Tuning a nanobody against a wasp protease

One histidine lies in the middle of this site, at the place where chymotrypsin-like proteases keep their catalytic base. It belongs to chymotrypsin-2-like isoform X1 from Ceratosolen solmsi marchali, and the sequence used may be just one domain of that protein. The binder was a 122-residue nanobody. Every structure and outcome here came from computer prediction, with nothing measured at the bench.

Target: MRINHLNPDPQMDHICMGSLISRKHILTSEHCISTESPEGIQIIVGSTNLYEGNAYFIYWWISYDQWATVREIQLEFLENDVAIIRLLNIVPATINLARISAGHNTDFYNIVVQTVGWGSENDSVANNRLQAVSLRVITKENCESRIGRLLNQEIYIEEQQTVCTIANPYALLSWGDSGGPLLNANSIIAINRGICPEVALGDPNVVNYHIGIAYYRPFILELLYFSCT

Starting nanobody: QVQLQESGGGLVQAGGSLRLSCAASGNISSITSSGWYRQAPGKEREFVAGIKSTGRTNYADSVKGRFTISRDNAKNTVYLQMNSLKPEDTAVYYCAVLVVTFTGPIRFANYWGQGTQVTVSS

A model of the two together, with the target as the first chain:
């Protein structure tokens, strides 16, 4: 399984993506769900058409930050932006699960990878069909150089947390692609976060920003195998 | 864009105190988190303390109970009060902020100060 949906109705209600990583768990970014009540969100599963698939509802969700606090693990970054959703009902085995990569972020440098999404050029309108995009993972230094040039400042990238990508031809993550997967060989290597920097729109040095899965693997695995809540 | 100006670094004896300041200017309304990192020679930059726009604070274990992060919203300034300083606190301290913009694709930037040296002598 590669793709999850949010929304009962239409291109206007789509907000974010996630990945089904168990029969009842969705991996996504925290910013996708933290501003809405759980009852205000539907998770659509099982179709490449935005108007199809089956609706699932949130039972609970937990962010990395909340999990780390309960576990007395110190936070090492200003923001983590990772969350797991537990669905109220299980998803049937006819729907494929997404796999988690065992690799580290640096293992993917200069590799062509894929993402999928419903996002569009319009801020409030999703595409009707799921779209796949090929991206290239760039090094920390290349990412810092691109963003630093645009901002005319020195920029530091947390290599353990952040994966940067570009496309050829040029492509950016769009509205509603957040929370979805960055994939290598059908395994999740990162979570789509957004674009960077917040200025200089249309400049080819703007990059896609992803949350690398490797740092968060202990959180994900605990929630998959030991969570009753 | 956001610009950050750090101040308050210097030389201090072990057991002493310093207060670091980070003044933010530019498009400051989009800042969602502010904090401090530090980097000692030959080491990776490490998180020290953070404060979210909600007021929630977080600390590295090595500084918990000794350092306090705070924010003055009227001055757009973040402070790091450093008490009971140790030689291992010697590093360049960097102010950092996260900017998030929700117009169009969600947009991020981490902005950094140029760093301020803190040296703790034994």
């Amino acid at each position: 399984m590669r793709i999850n949906h949010l929304n009962p109705d239409p291109q206007m209600d789509h907000i974010c993506m996630g990945s089904l990583i168990s029969r009842k768990h969705i991996l996504t970014s925290e910013h996708c769900i933290s501003t809405e009540s759980p009852e205000g969100i539907q998770i659509i599963v099982g179709s490449t058409n935005l108007y199809e698939g089956n609706a699932y509802f949130i039972y609970w969700w937990i962010s990395y930050d909340q999990w780390a606090t309960v576990r007395e693990i110190q936070l090492e970054f200003l923001e983590n932006d990772v969350a797991i959703i537990r669905l109220l009902n299980i998803v049937p085995a006819t729907i494929n699960l997404a796999r988690i990569s065992a690799g580290h972020n640096t293992d993917f440098y200069n590799i062509v990878v894929q993402t999928v999404g419903w996002g569009s050029e319009n801020d409030s309108v999703a595409n009707n069909r799921l779209q796949a995009v090929s991206l290239r993972v760039i090094t920390k230094e290349n990412c810092e150089s691109r963003i630093g040039r645009l901002l005319n400042q020195e920029i530091y990238i947390e290599e353990q947390q952040t994966v940067c990508t570009i496309a050829n031809p040029y492509a950016l993550l769009s509205w509603g692609d957040s929370g979805g997967p960055l994939l290598n060989a059908n395994s999740i290597i990162a979570i789509n976060r957004g674009i960077c920097p917040e200025v200089a729109l249309g400049d080819p040095n703007v990059v896609n920003y992803h949350i690398g899965i490797a740092y968060y693997r202990p959180f994900i695995l605990e929630l998959l195998y030991f969570s009753c809540t | 864009q956001v610009q950050l100006q750090e101040s308050g670094g210097g030389l201090v004896q072990a057991g002493g105190s310093l207060r670091l300041s980070c003044a933010a200017s530019g498009n400051i309304s989009s800042i969602t988190s502010s904090g401090w990192y530090r980097q000692a020679p030959g080491k990776e930059r490490e998180f020290v303390a953070g404060i979210k726009s909600t007021g929630r604070t977080n600390y590295a274990d090595s500084v918990k109970g000794r350092f306090t992060i705070s924010r003055d919203n009227a001055k757009n300034t973040v402070y790091l009060q450093m008490n009971s300083l140790k030689p291992e606190d010697t590093a360049v301290y960097y102010c950092a902020v996260l900017v998030v913009t929700f117009t169009g694709p969600i947009r991020f930037a981490n902005y950094w100060g140029q760093g301020t040296q803190v040296t703790v002598s034994s």

Numbering runs sequentially along each chain, without an antibody scheme. The nanobody's third binding loop, CDR3, lay against that histidine, His31, and hydrogen-bonded backbone to backbone with the target's Ile195. The framework covered the target's Leu75 to Leu78 and Tyr156, while CDR1 and CDR2 reached its acidic Glu79 and Asp65. A script chose the changes, and each variant was built on the running best and compared with it.

With T101R+G104N, both in CDR3, predicted affinity rose. The binder's Gly104 had only grazed the target, whereas asparagine hydrogen-bonded to the target backbone at Ile15 and Gly176 and rested against Trp175. An amide plausibly suits such exposed backbone groups. Arg101 also lay against the target's Glu198, which threonine had hardly reached. Either change could be responsible, and both entered the running best.

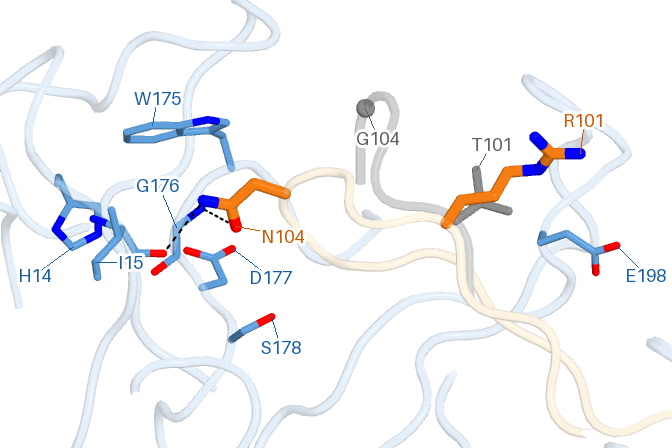
T101R+G104N near the target's Ile15, Trp175, Gly176 and Glu198, with old side chains gray, new ones orange and target residues blue. Dashes in these pictures mark polar contacts in a single prediction; only those that persist from model to model count as bonds in the text.

N104S+P105V was expected to hurt. At this CDR3 spot, serine traded asparagine's two hydrogen bonds for a backbone bond to the target's Trp175 and a contact with Asp123. Valine kept proline's contacts with the target's Ser174 and Ile195 but missed Leu173. Shorter reach or a looser loop could explain the decline.

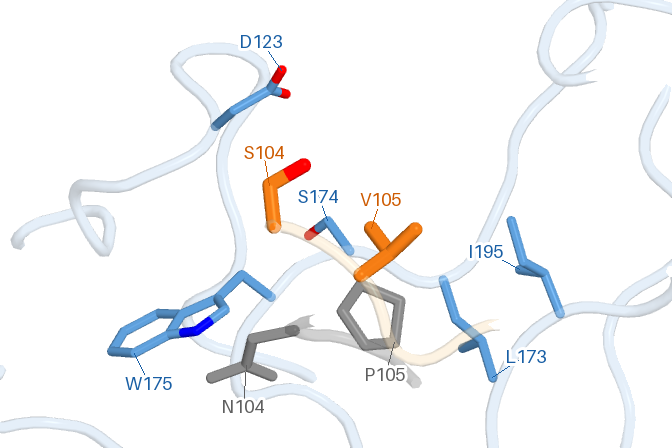
N104S+P105V beside the target's Asp123, Leu173, Trp175 and Ile195.

S33G+F108H, spanning CDR1 and CDR3, made binding much less likely, by the model. Glycine gave up serine's faint contact with the target's Glu79. Histidine retained the backbone bond to the target's Ile195 and the contacts with Arg193 and Tyr209, but lost Gly194. A polar ring may suit that surface poorly, though the glycine could also be to blame.

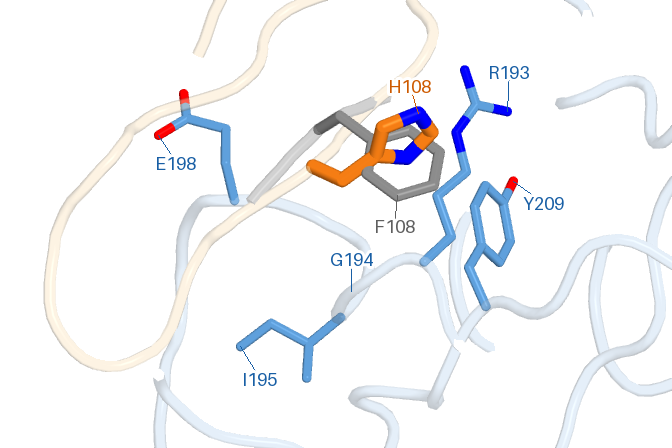
F108H among the target's Arg193, Gly194, Ile195 and Tyr209.

For S33Y+R107F, predicted affinity fell sharply. The binder's Ser33 had sat lightly against the target's Leu78 and Glu79, and Arg107 in CDR3 had lain along the target's Glu198 and Leu201. With two aromatic rings in their place, the model could not position the nanobody reliably, so crowding is only a guess.

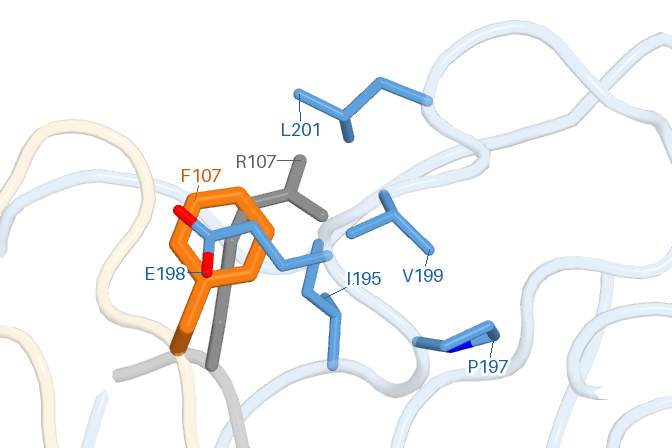
R107F with the target's Ile195, Glu198 and Leu201.

R107G+Y111G was expected to hurt badly. It stripped two CDR3 side chains from around the target's Glu198, including a tyrosine that had hydrogen-bonded to it and touched Leu151 and Gln153. No trustworthy complex emerged. Two glycines probably both removed contact surface and slackened the loop.

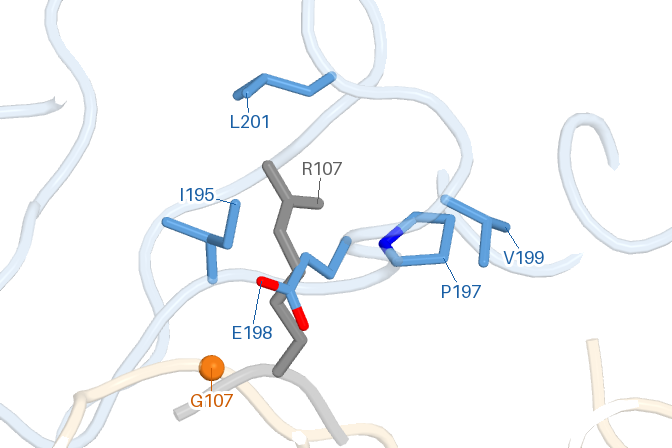
R107G near the target's Pro197, Glu198 and Leu201.

P105K+F108A also left the nanobody far less likely to bind, by the model. The binder's Pro105 and Phe108 had covered target residues on either side of Ile195, including Leu173 and Tyr209. Replacing these nonpolar rings with a charge and a methyl group may have undermined the loop's seating, but the new arrangement was too uncertain to read.

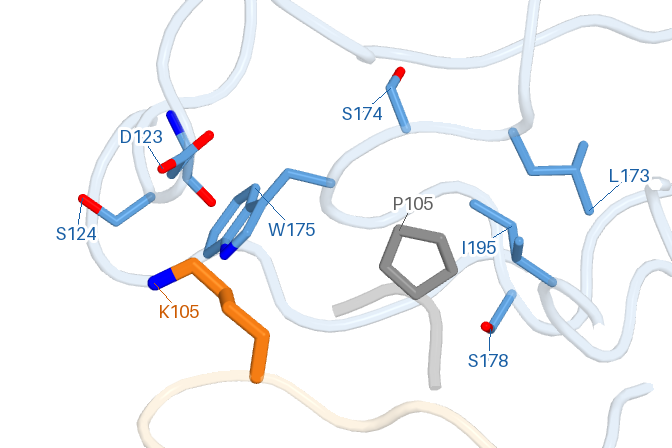
P105K near the target's Leu173, Ser174 and Ile195.

The CDR3 pair P105S+N110S brought a large fall in predicted affinity. Ser105 touched only the target's Ser174, losing Leu173 and Ile195, and Ser110 remained peripheral. The binder's Asn104 also came away from the target's Trp175. A new salt bridge from the binder's Arg101 to the target's Glu198 did not compensate, perhaps because proline had been holding the loop in shape.

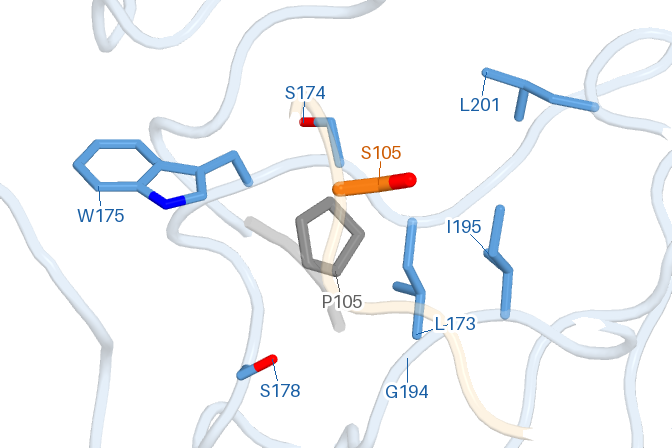
P105S beside the target's Leu173, Ser174 and Ile195.

S33G+S34G, in CDR1, was expected to do considerable harm. Both serines had only brushed the target near Leu78; afterwards Gly34 still did and Gly33 had no consistent contact. Farther off, the binder's Asn104 lost its bond to the target's Gly176. Such small local losses suggest an indirect cost, possibly from added flexibility.

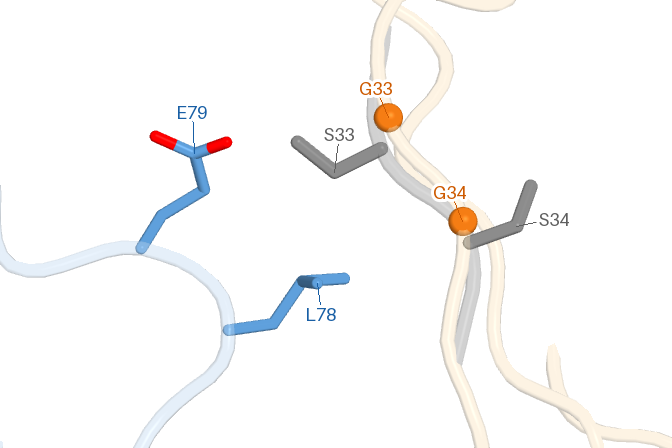
S33G+S34G next to the target's Leu78 and Glu79.

With V97Y+R107N, predicted affinity dropped steeply. At the base of CDR3, tyrosine lost valine's slight contact with the target's Leu78, while Asn107 kept the target's Glu198 but not Leu201. Hydrogen bonds to the target backbone at Leu151 and Gly176 vanished too. The bulky tyrosine may have disturbed the nanobody's own packing.

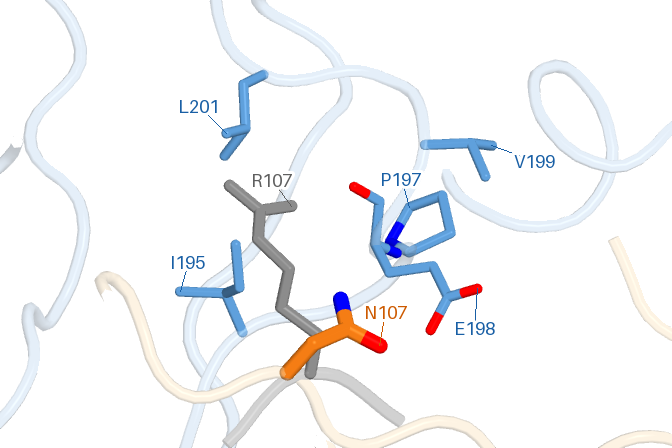
R107N with the target's Glu198 and Leu201.

G50T+F108P made binding less likely, by the model. In CDR2, threonine gained a hydrogen bond to the target's Leu75 backbone and a contact with Glu76, where glycine had scarcely met the target. Pro108 lost all of phenylalanine's contacts, and the nanobody shifted. Proline has no backbone NH to donate, which probably broke the pairing with the target's Ile195.

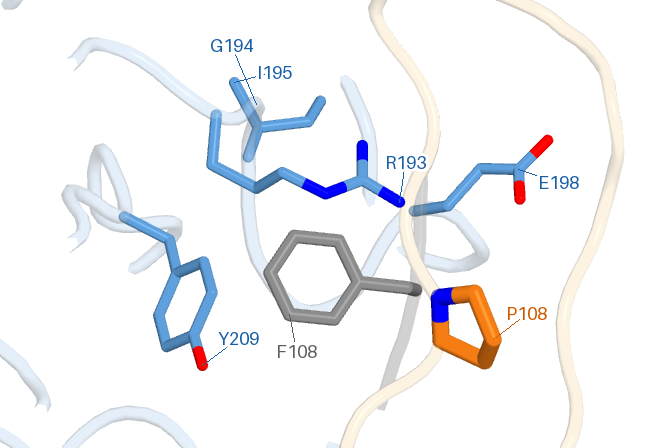
F108P by the target's Arg193, Ile195 and Tyr209.

R56N+F108M raised predicted affinity. In CDR2, Arg56 had by now only a glancing contact with the target's Thr69, and asparagine made no lasting one. Met108 preserved the backbone bond to the target's Ile195 and lay against Arg193 and Tyr209, while the binder's Thr32 gained a hydrogen bond to the target's Glu79. A flexible nonpolar chain may fit here more easily than a ring, though neither change was tested alone. Both joined the running best.

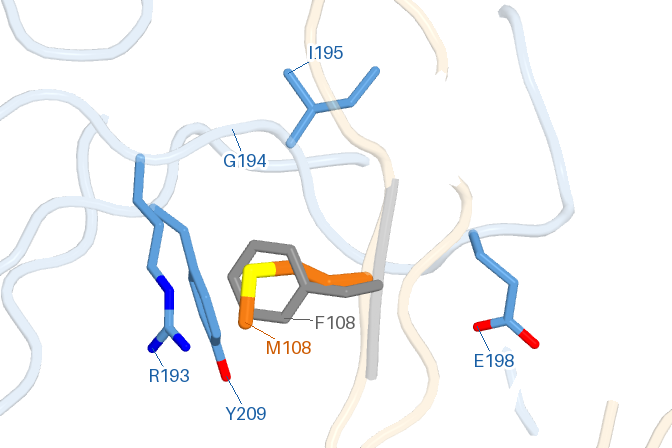
F108M among the target's Arg193, Ile195 and Tyr209.

G35K+Y59Q was expected to hurt severely. The binder's Gly35 in CDR1 and Tyr59 in CDR2 had just skimmed the target's Leu78 and Gln74, respectively, yet the variant yielded no dependable complex. There may be no room for a long, charged lysine so close to that leucine.

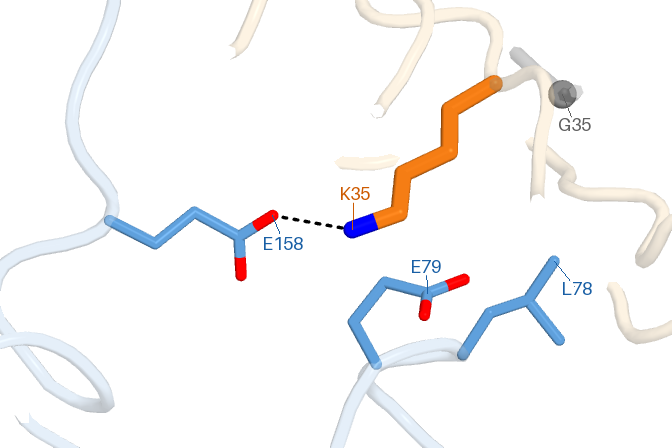
G35K near the target's Leu78, Glu79 and Glu158.

Predicted affinity fell with N104Y+M108V, both in CDR3. Tyrosine lay against the target's Ser124 and Trp175 but, like serine earlier, lacked the bonds to Ile15 and Gly176. Valine kept all of methionine's partners. The missing hydrogen bonds are the more visible explanation, although a shorter, branched residue at 108 may have contributed.

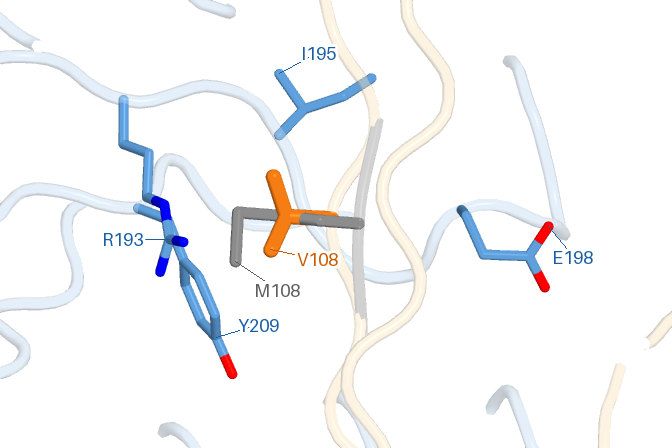
M108V with the target's Arg193, Ile195 and Tyr209.

N58V+V97I made the nanobody much less likely to bind, by the model. Val58 in CDR2 met the target's Leu75 as asparagine had, and Ile97 in CDR3 grazed the target's Leu78 as valine had. The contacts do not explain this result.

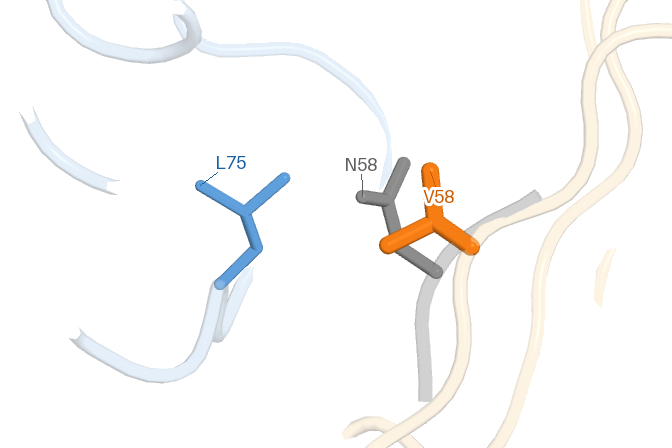
N58V beside the target's Leu75.

R101S+R107A left predicted affinity about level. In CDR3, Ser101 largely withdrew from the target's Glu198, while Ala107 still touched Glu198 and Leu201 but not Ile195. The binder's Asn110 gained a hydrogen bond to the target's Tyr209, and CDR1 lost its bonds to the target's Glu79. Neither arginine therefore seems essential. The running best stayed as it was.

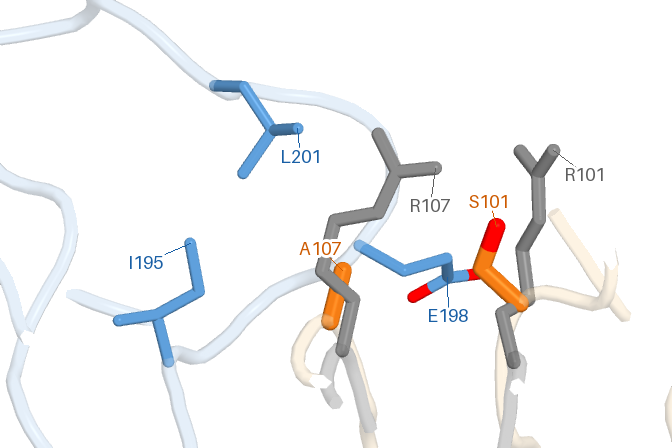
R101S+R107A near the target's Ile195, Glu198 and Leu201.

P105W+M108V was expected to hurt a great deal. Tryptophan kept proline's contacts and added the target's Leu172 and Leu201, while valine again matched methionine's. However, the binder's Asn104 left the target's Trp175, and its Val99 left the target's Glu198. The large ring may have displaced its CDR3 neighbors, so touching more residues did not mean a better fit.

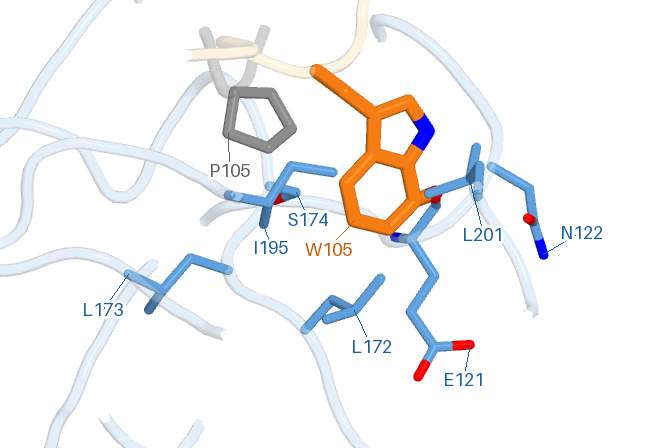
P105W among the target's Leu172, Leu173, Ile195 and Leu201.

The best design overall carried R56N+T101R+G104N+F108M. Its predicted affinity was far above that of the starting nanobody, and its modelled interface was confident.

Final nanobody: QVQLQESGGGLVQAGGSLRLSCAASGNISSITSSGWYRQAPGKEREFVAGIKSTGNTNYADSVKGRFTISRDNAKNTVYLQMNSLKPEDTAVYYCAVLVVRFTNPIRMANYWGQGTQVTVSS

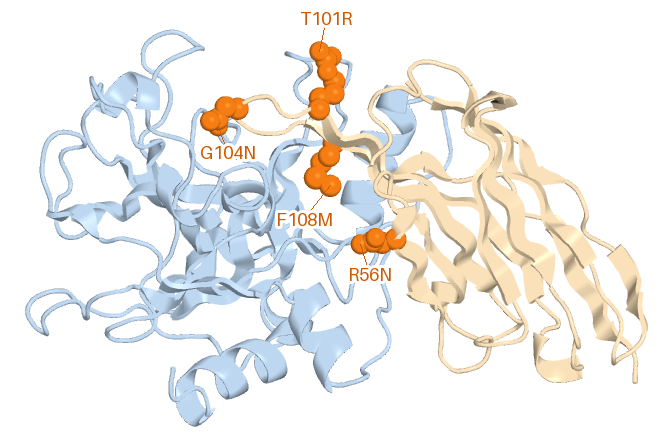
The final complex, with the target pale blue, the binder pale orange and the side chains at 56, 101, 104 and 108 as orange spheres.

For this target, the predictions favor a CDR3 that pairs with the backbone of Ile195 through binder positions 106 and 108. They favor methionine at 108, against the target's Arg193 and Tyr209, and asparagine at 104, bonding to the target backbone at Ile15 and Gly176. Proline is preferred at 105, since every variant replacing it fared worse. Around the target's Glu198, the binder's Tyr111 looks worth keeping, whereas the arginines at 101 and 107 appear negotiable. The binder's Tyr37 and Phe47 covered the target's Leu78, its Trp112 met Tyr156, and its Lys52 paired with Asp65, though these positions were never varied.

The predictions favor keeping small polar residues at binder positions 32 to 34, near the target's Leu78 and Glu79. They argue against new glycines in the loops, bulky residues at 33, 35 or 97, and proline at 108. Because changes always came in pairs, each of these single-position preferences remains an inference.